# Mutating a minibinder against a MoaD/ThiS family protein

The binder covers a patch of strands on its target, a MoaD/ThiS family protein, where aromatic and aliphatic side chains are bordered by charged residues and the C-terminal tail.

Target sequence: MADVKLPAAFHVLTGGRKKLPVEGDSVREVLVGLDRECPGVLDRLMDKEGSVKRYVNVYRNDSDIRELAGLETTVANDDVIWIVPAVAGGSGA

Starting minibinder, 65 residues: QSKQEIIEVLQDRVKIGPGMSKKEIKEKEEKLKKELYKKFPKSDVDKIVNQFWKHILEAWKEANQ

The two are predicted to dock like this:
Amino acid sequence: MADVKLPAAFHVLTGGRKKLPVEGDSVREVLVGLDRECPGVLDRLMDKEGSVKRYVNVYRNDSDIRELAGLETTVANDDVIWIVPAVAGGSGA
Amino acid sequence: QSKQEIIEVLQDRVKIGPGMSKKEIKEKEEKLKKELYKKFPKSDVDKIVNQFWKHILEAWKEANQ
């Protein structure tokens, strides 16, 4: 079970939570599980092709998953997954 | 540990708008680094922030050709 650290920008979707435990053996499984708990999160994280959006960085512990195996990066118990979107208010059109 | 605390700061603080210039984005990075140096080891700040901005600037370049 991983600890998922959620950005303040997701407040409406998470009910104000900044932290959520989620089961999964890979980052992909954890993000899918996160969306099950907080519907709509994947739409903010992933594009239509199933890839992480370009302005979103995801970390396992202290390493960006792009430096690891991407969404297939393995997740162990007590790992911390950080979701770090850089574009807040980007829809402010 | 300091690296994850730095990631937490990035999560809460970094806001990039679609109309921001490359210069404005880099100025935000430098200002944030200066603030983080006050609380965290410079080597940890540089490692985390450089890694973070590498991917943001790559995405920005693709959007702006």

All structures and binding effects here are inferred by computation, not observed in experiments. Each step mutates the baseline, meaning the best binder so far.

## Step 1

Q: Where does Gln1Asn/Ala63Asp stand relative to the starting design in binding the target?

A: Ahead, by prediction. Binder Ala63 only grazes target Tyr55, whereas Asp63 hydrogen-bonds to it and forms a salt bridge with target Arg54. Binder Asn1 merely brushes target Asp62, so the new carboxylate seems the likelier contributor, though neither mutation is tested alone. Both are kept.

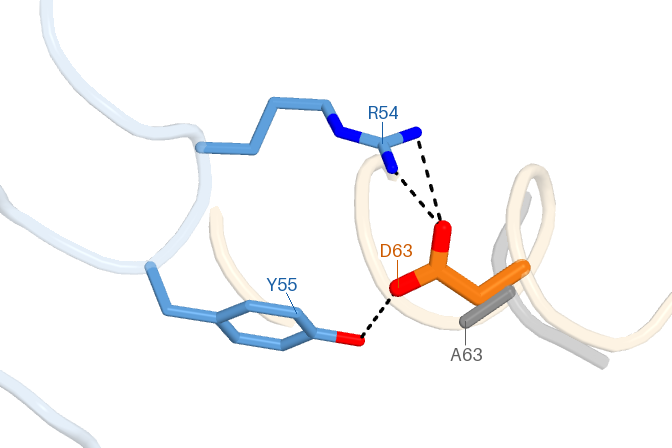
Ala63Asp beside target Arg54 and Tyr55, with the old side chain gray, the new one orange and target residues blue. These views use one predicted model apiece and draw its polar contacts as dashes; a bond that most other predictions lack is treated as absent in the text.

## Step 2

Q: Suppose Lys3Phe/His55Tyr is introduced. What happens to binding?

A: It is predicted to weaken. Binder position 3 lies against target Asp62 either way. In helix 3, Tyr55 keeps histidine's contact with target Arg66, reaches Asp64 and hydrogen-bonds to Glu67. These gains do not explain the decline, which may reflect losing a positive charge beside target Asp62. The baseline stays.

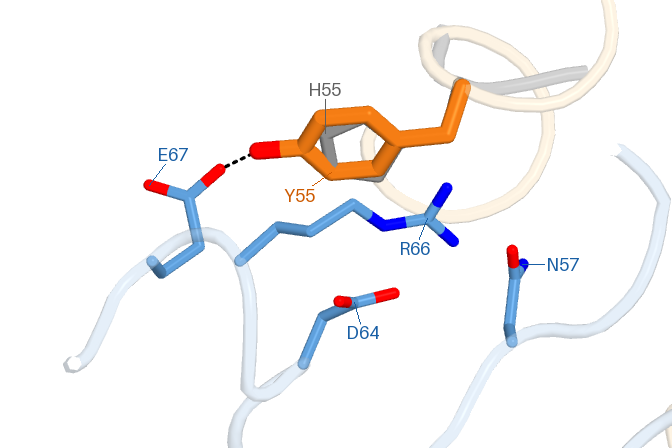
His55Tyr with target Asn57, Asp64, Arg66 and Glu67.

## Step 3

Q: Does Leu10Ala/Ile48Ala disrupt association with the target?

A: Yes, severely in the model, which finds no reliable bound arrangement. Binder Leu10 only skims target Tyr59 and Val84, and binder Ile48 skims Tyr59 and Asp62. Their hydrophobic bulk may instead brace helices 1 and 3. Both mutations are dropped.

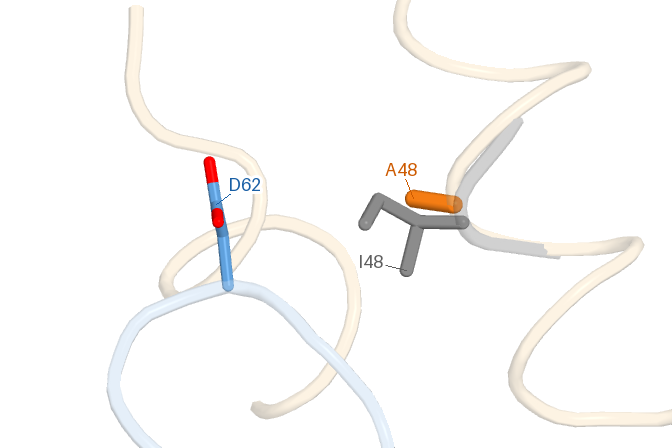
Ile48Ala overlaid on the baseline pose, near target Asp62.

## Step 4

Q: Does Phe52Pro/Asp63Arg improve affinity?

A: No, predicted affinity drops sharply, and the binder's placement becomes uncertain. Binder Phe52 normally rests on target Asn57 and Val84. Proline removes that ring and may distort helix 3, while Arg63 would replace the salt bridge to target Arg54 with a like charge. Neither is kept.

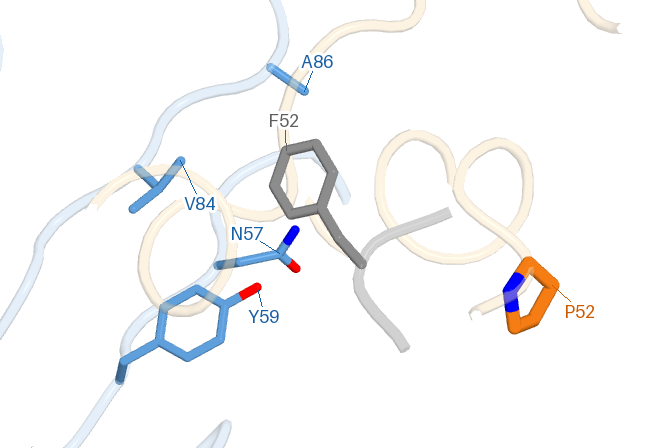
Phe52Pro overlaid on the baseline pose, with target Asn57, Tyr59, Val84 and Ala86.

## Step 5

Q: How does binding shift with Leu10Met/Gln11Phe/His55Phe/Asp63Leu?

A: It is expected to weaken greatly, and no dependable complex emerges. Binder Gln11 hydrogen-bonds to the target backbone at Lys5 and Ile83, which a phenyl ring cannot do. Leucine likewise cannot reproduce binder Asp63's polar bonds. Either loss could matter, as could the other mutations. The baseline holds.

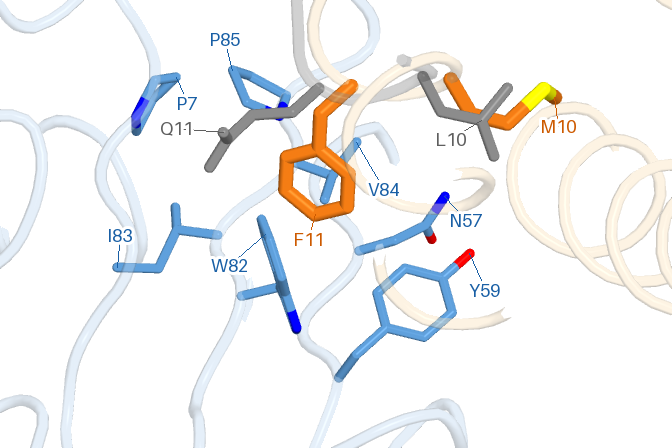
Gln11Phe and Leu10Met overlaid on the baseline pose, near target Tyr59, Trp82, Ile83 and Val84.

## Step 6

Q: Where does Leu10Glu/His55Tyr/Glu58Lys/Ala59Gly stand against the baseline?

A: Far behind in predicted binding, without a trustworthy pose. Binder Ala59 sits against target Arg54 and Tyr55, while binder Glu58 has no lasting contact. Glycine may loosen helix 3, and a charge replacing Leu10 may unsettle the fold. The set is discarded.

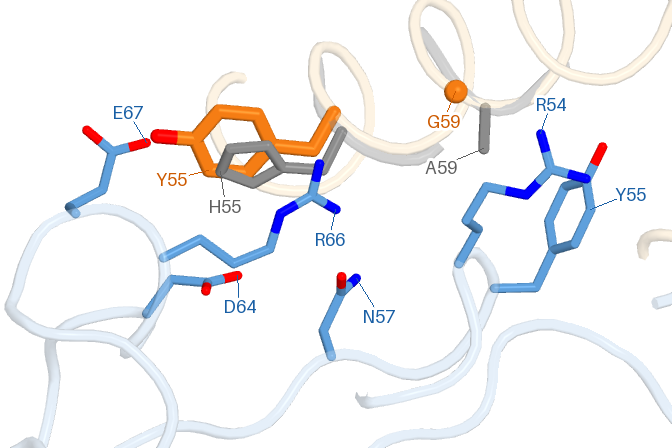
His55Tyr and Ala59Gly overlaid on the baseline pose, near target Arg54, Tyr55, Arg66 and Glu67.

## Step 7

Q: Suppose the binder takes Lys3Met/Phe52Pro/Ile56Pro/Ala59Tyr. What happens to binding?

A: It weakens drastically in the prediction, leaving the complex unresolved. Binder Phe52 and Ile56 cover target Val84 and Ala86, respectively. Two prolines, which cannot donate backbone hydrogen bonds, plausibly break the helix presenting this hydrophobic face. Nothing carries forward.

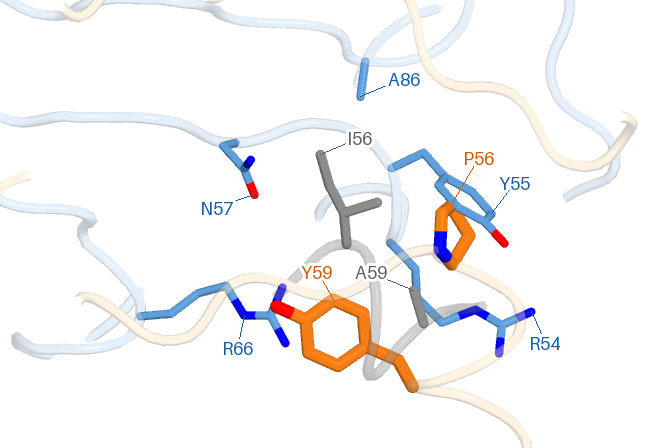
Ile56Pro and Ala59Tyr overlaid on the baseline pose, near target Arg54, Tyr55 and Ala86.

## Step 8

Q: Does Ile7Tyr/Gln11Lys/Phe52Gln/Glu62Tyr disrupt association?

A: Yes, modelled association suffers badly, with no credible docking. Binder Ile7 nestles against target Tyr59, Asp62 and Trp82, where tyrosine may be too large. The binder also gives up Gln11's amide, Phe52's ring and Glu62's charge pairing with target Arg54, so blame cannot be assigned. The baseline remains.

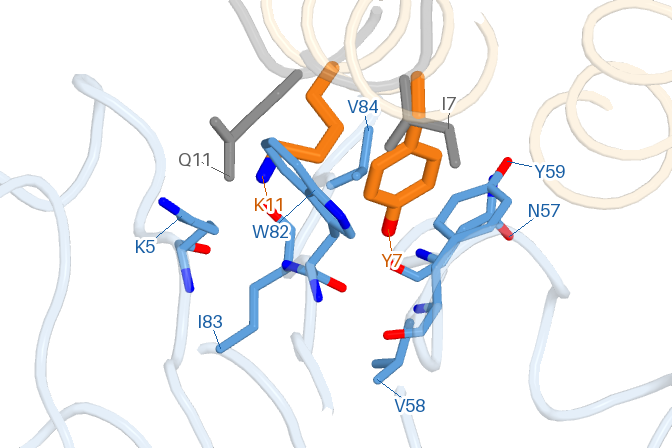
Ile7Tyr and Gln11Lys overlaid on the baseline pose, near target Lys5, Tyr59, Trp82 and Ile83.

## Step 9

Q: Does Glu8Gln/Glu62Ile improve affinity?

A: Yes, computed affinity improves. In helix 1, Gln8 leans on target Trp82 as glutamate does. In helix 3, Ile62 trades a salt bridge with target Arg54 for packing against it. Since binder Asp63 already pairs with that arginine, a second acid may be dispensable, though the mutations' effects are not separated. Both join the baseline.

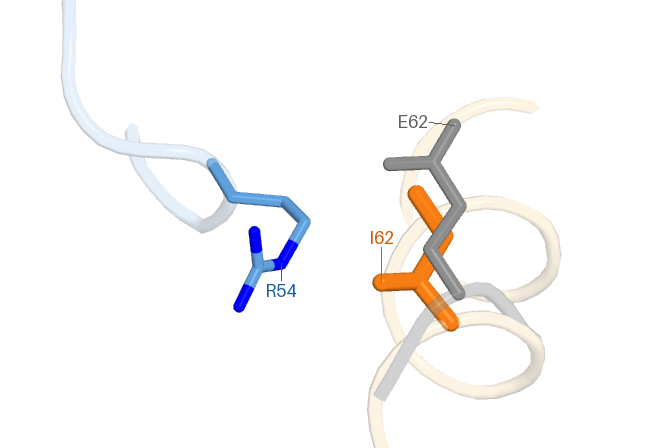
Glu62Ile beside target Arg54.

## Step 10

Q: How does binding shift with Gln4Tyr/Ile7Thr/Gln11Leu/Asp12Pro?

A: Predicted binding falls steeply, and no pose is convincing. Binder Gln4 hydrogen-bonds to target Trp82, binder Ile7 lies against that ring, and binder Gln11 grips the target backbone. Replacing all three probably dismantles helix 1's binding face, and proline may bend the helix too. None is retained.

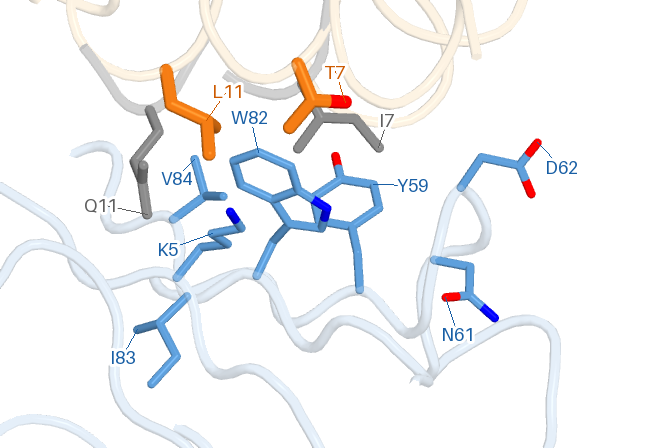
Gln11Leu and Ile7Thr overlaid on the baseline pose, near target Lys5, Tyr59, Trp82 and Ile83.

## Step 11

Q: Where does His55Val/Ile56Lys stand relative to the baseline?

A: Far behind, according to a prediction that cannot place it reliably. Binder His55 contacts target Arg66, and binder Ile56 contacts Ala86. Valine may lack the reach for the first, and lysine brings charge to a nonpolar partner at the second. The pair is set aside.

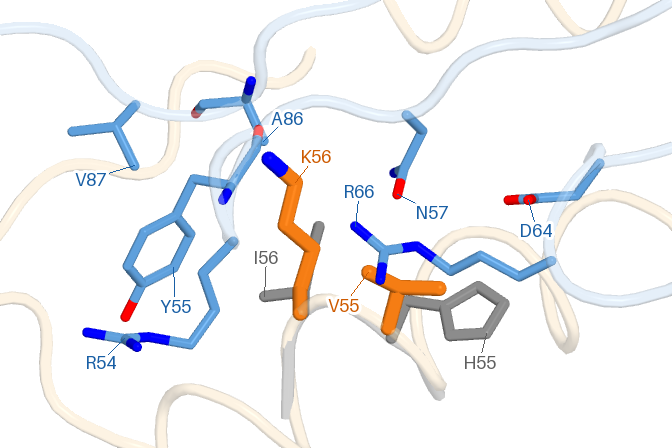
His55Val and Ile56Lys overlaid on the baseline pose, near target Asp64, Arg66 and Ala86.

## Step 12

Q: Suppose Gly17Pro/Glu30Arg/Gln51Asn/His55Tyr is introduced. What happens to binding?

A: It is predicted to improve. Binder Tyr55 retains histidine's contact with target Arg66, adding packing against Asp64 and a hydrogen bond to Glu67. Binder Asn51 keeps glutamine's hydrogen bond to that glutamate, with less packing. Binder Pro17 grazes target Ala88 and may stiffen its own loop, while Arg30 in helix 2 makes no persistent target contact.

His55Tyr also appears in step 2's setback, so the accompanying mutations seem to matter. All four are kept.

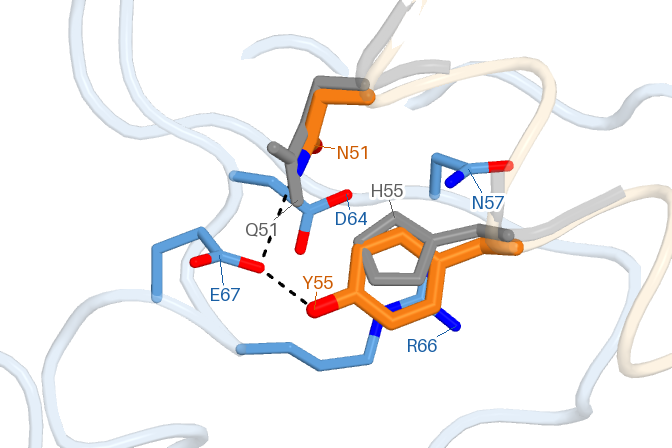
His55Tyr and Gln51Asn with target Asn57, Asp64, Arg66 and Glu67.

## Step 13

Q: Does Gln4Glu/Gln11Ala/Lys15Phe/Tyr55Lys disrupt association?

A: Yes, strongly, by prediction. Binder Glu4 loses the hydrogen bond to target Trp82, and binder Ala11 keeps only the Val84 contact. Binder Phe15 still meets target Ala88, but Lys55 brings positive charge close to target Arg66. Despite new contacts elsewhere, the binder also loses its bonds to target Glu67 and the Ala86 backbone, suggesting widespread loosening. The baseline stands.

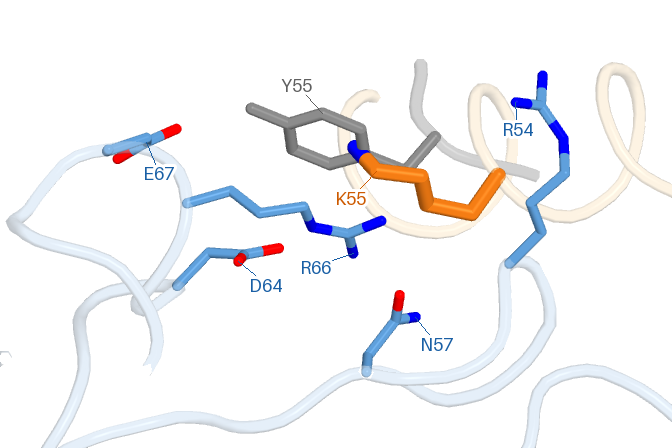
Tyr55Lys with target Asn57, Asp64, Arg66 and Glu67.

## Step 14

Q: Does Gln4Thr/Tyr55Asp improve affinity?

A: No, modelled affinity plunges. Binder Thr4 touches target Asp62 but loses Asn61 and Trp82. Binder Asp55 bonds to target Asn57 and Arg66, yet sits near the like-charged Asp64 and gives up tyrosine's hydrogen bond to Glu67. Salt bridges from binder Lys3 and Lys54 also vanish. The losses apparently outweigh the gains, and neither mutation stays.

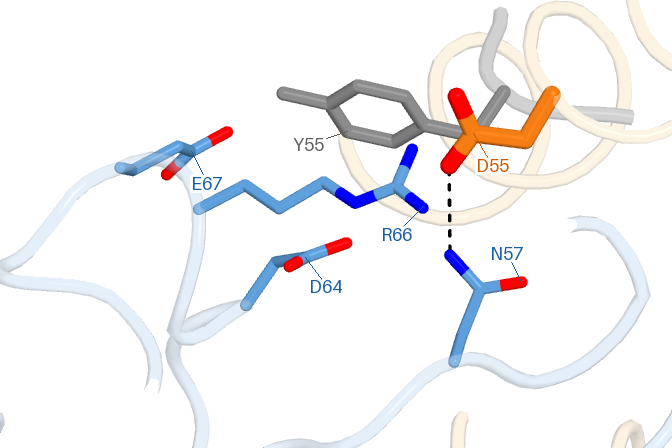
Tyr55Asp with target Asn57, Asp64, Arg66 and Glu67.

## Step 15

Q: How does binding shift with Gln11Met/Ile16Trp/Asn51Glu/Phe52Leu?

A: It is computed to weaken greatly, with no well-defined complex. Methionine cannot replace binder Gln11's hydrogen bonds to the target backbone. Tryptophan may disturb binder Ile16's backbone pairing with target Ala86, and binder Glu51 could repel target Glu67. All four are dropped.

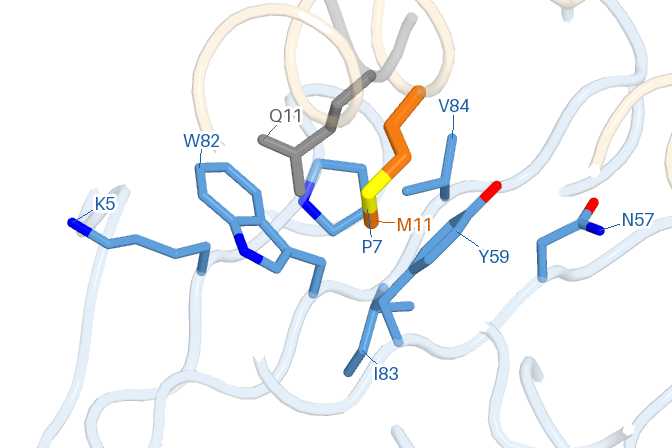
Gln11Met overlaid on the baseline pose, near target Lys5, Pro7, Ile83 and Val84.

## Step 16

Q: Where does Gln8Leu/Phe52Leu stand against the baseline?

A: Far behind in predicted binding, and its pose is uncertain. Binder Phe52 spans target Asn57, Tyr59, Val84 and Ala86, a surface leucine may underfill. Every variant replacing this ring fares badly, but none changes it alone, and here binder Gln8's contact with target Trp82 may also matter. The baseline is unchanged.

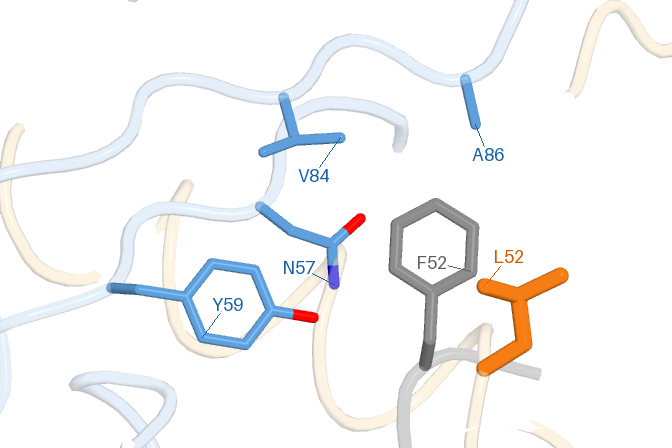
Phe52Leu overlaid on the baseline pose, with target Asn57, Tyr59, Val84 and Ala86.

## What the target wants from a binder

The best design combines steps 1, 9 and 12. It is predicted to bind far better than the start, with a confidently modelled interface.

Final sequence: NSKQEIIQVLQDRVKIPPGMSKKEIKEKERKLKKELYKKFPKSDVDKIVNNFWKYILEAWKIDNQ

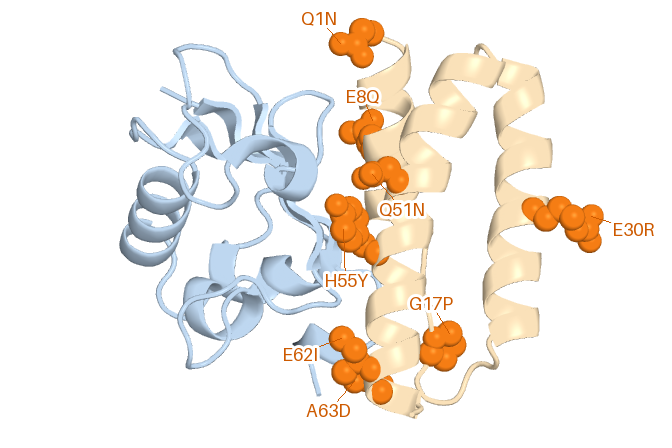
The final complex, with the target pale blue, the binder pale orange and side chains that differ from the start as orange spheres.

In binder helix 1, the predictions favor hydrogen-bonding amides at positions 4 and 11, facing target Trp82 and the target backbone, with aliphatic Ile7 between them. In helix 3 they favor aromatic Phe52 over target Val84 and nonpolar Ile56 against target Ala86, whose backbone pairs with binder Ile16.

At the charged rim, they favor binder Tyr55 across target Asp64, Arg66 and Glu67, supported by binder Asn51 and Lys54. Binder Lys3 complements target Asp62, while an acid at binder position 63 and a hydrophobic residue at 62 suit target Arg54.

They disfavor variants with prolines within the contacting helices, charges at binder positions 55 or 56, trimmed side chains at 10 and 48, or replacements for Gln4, Gln11 or Phe52. Because every step combines mutations, each single-position preference remains an inference.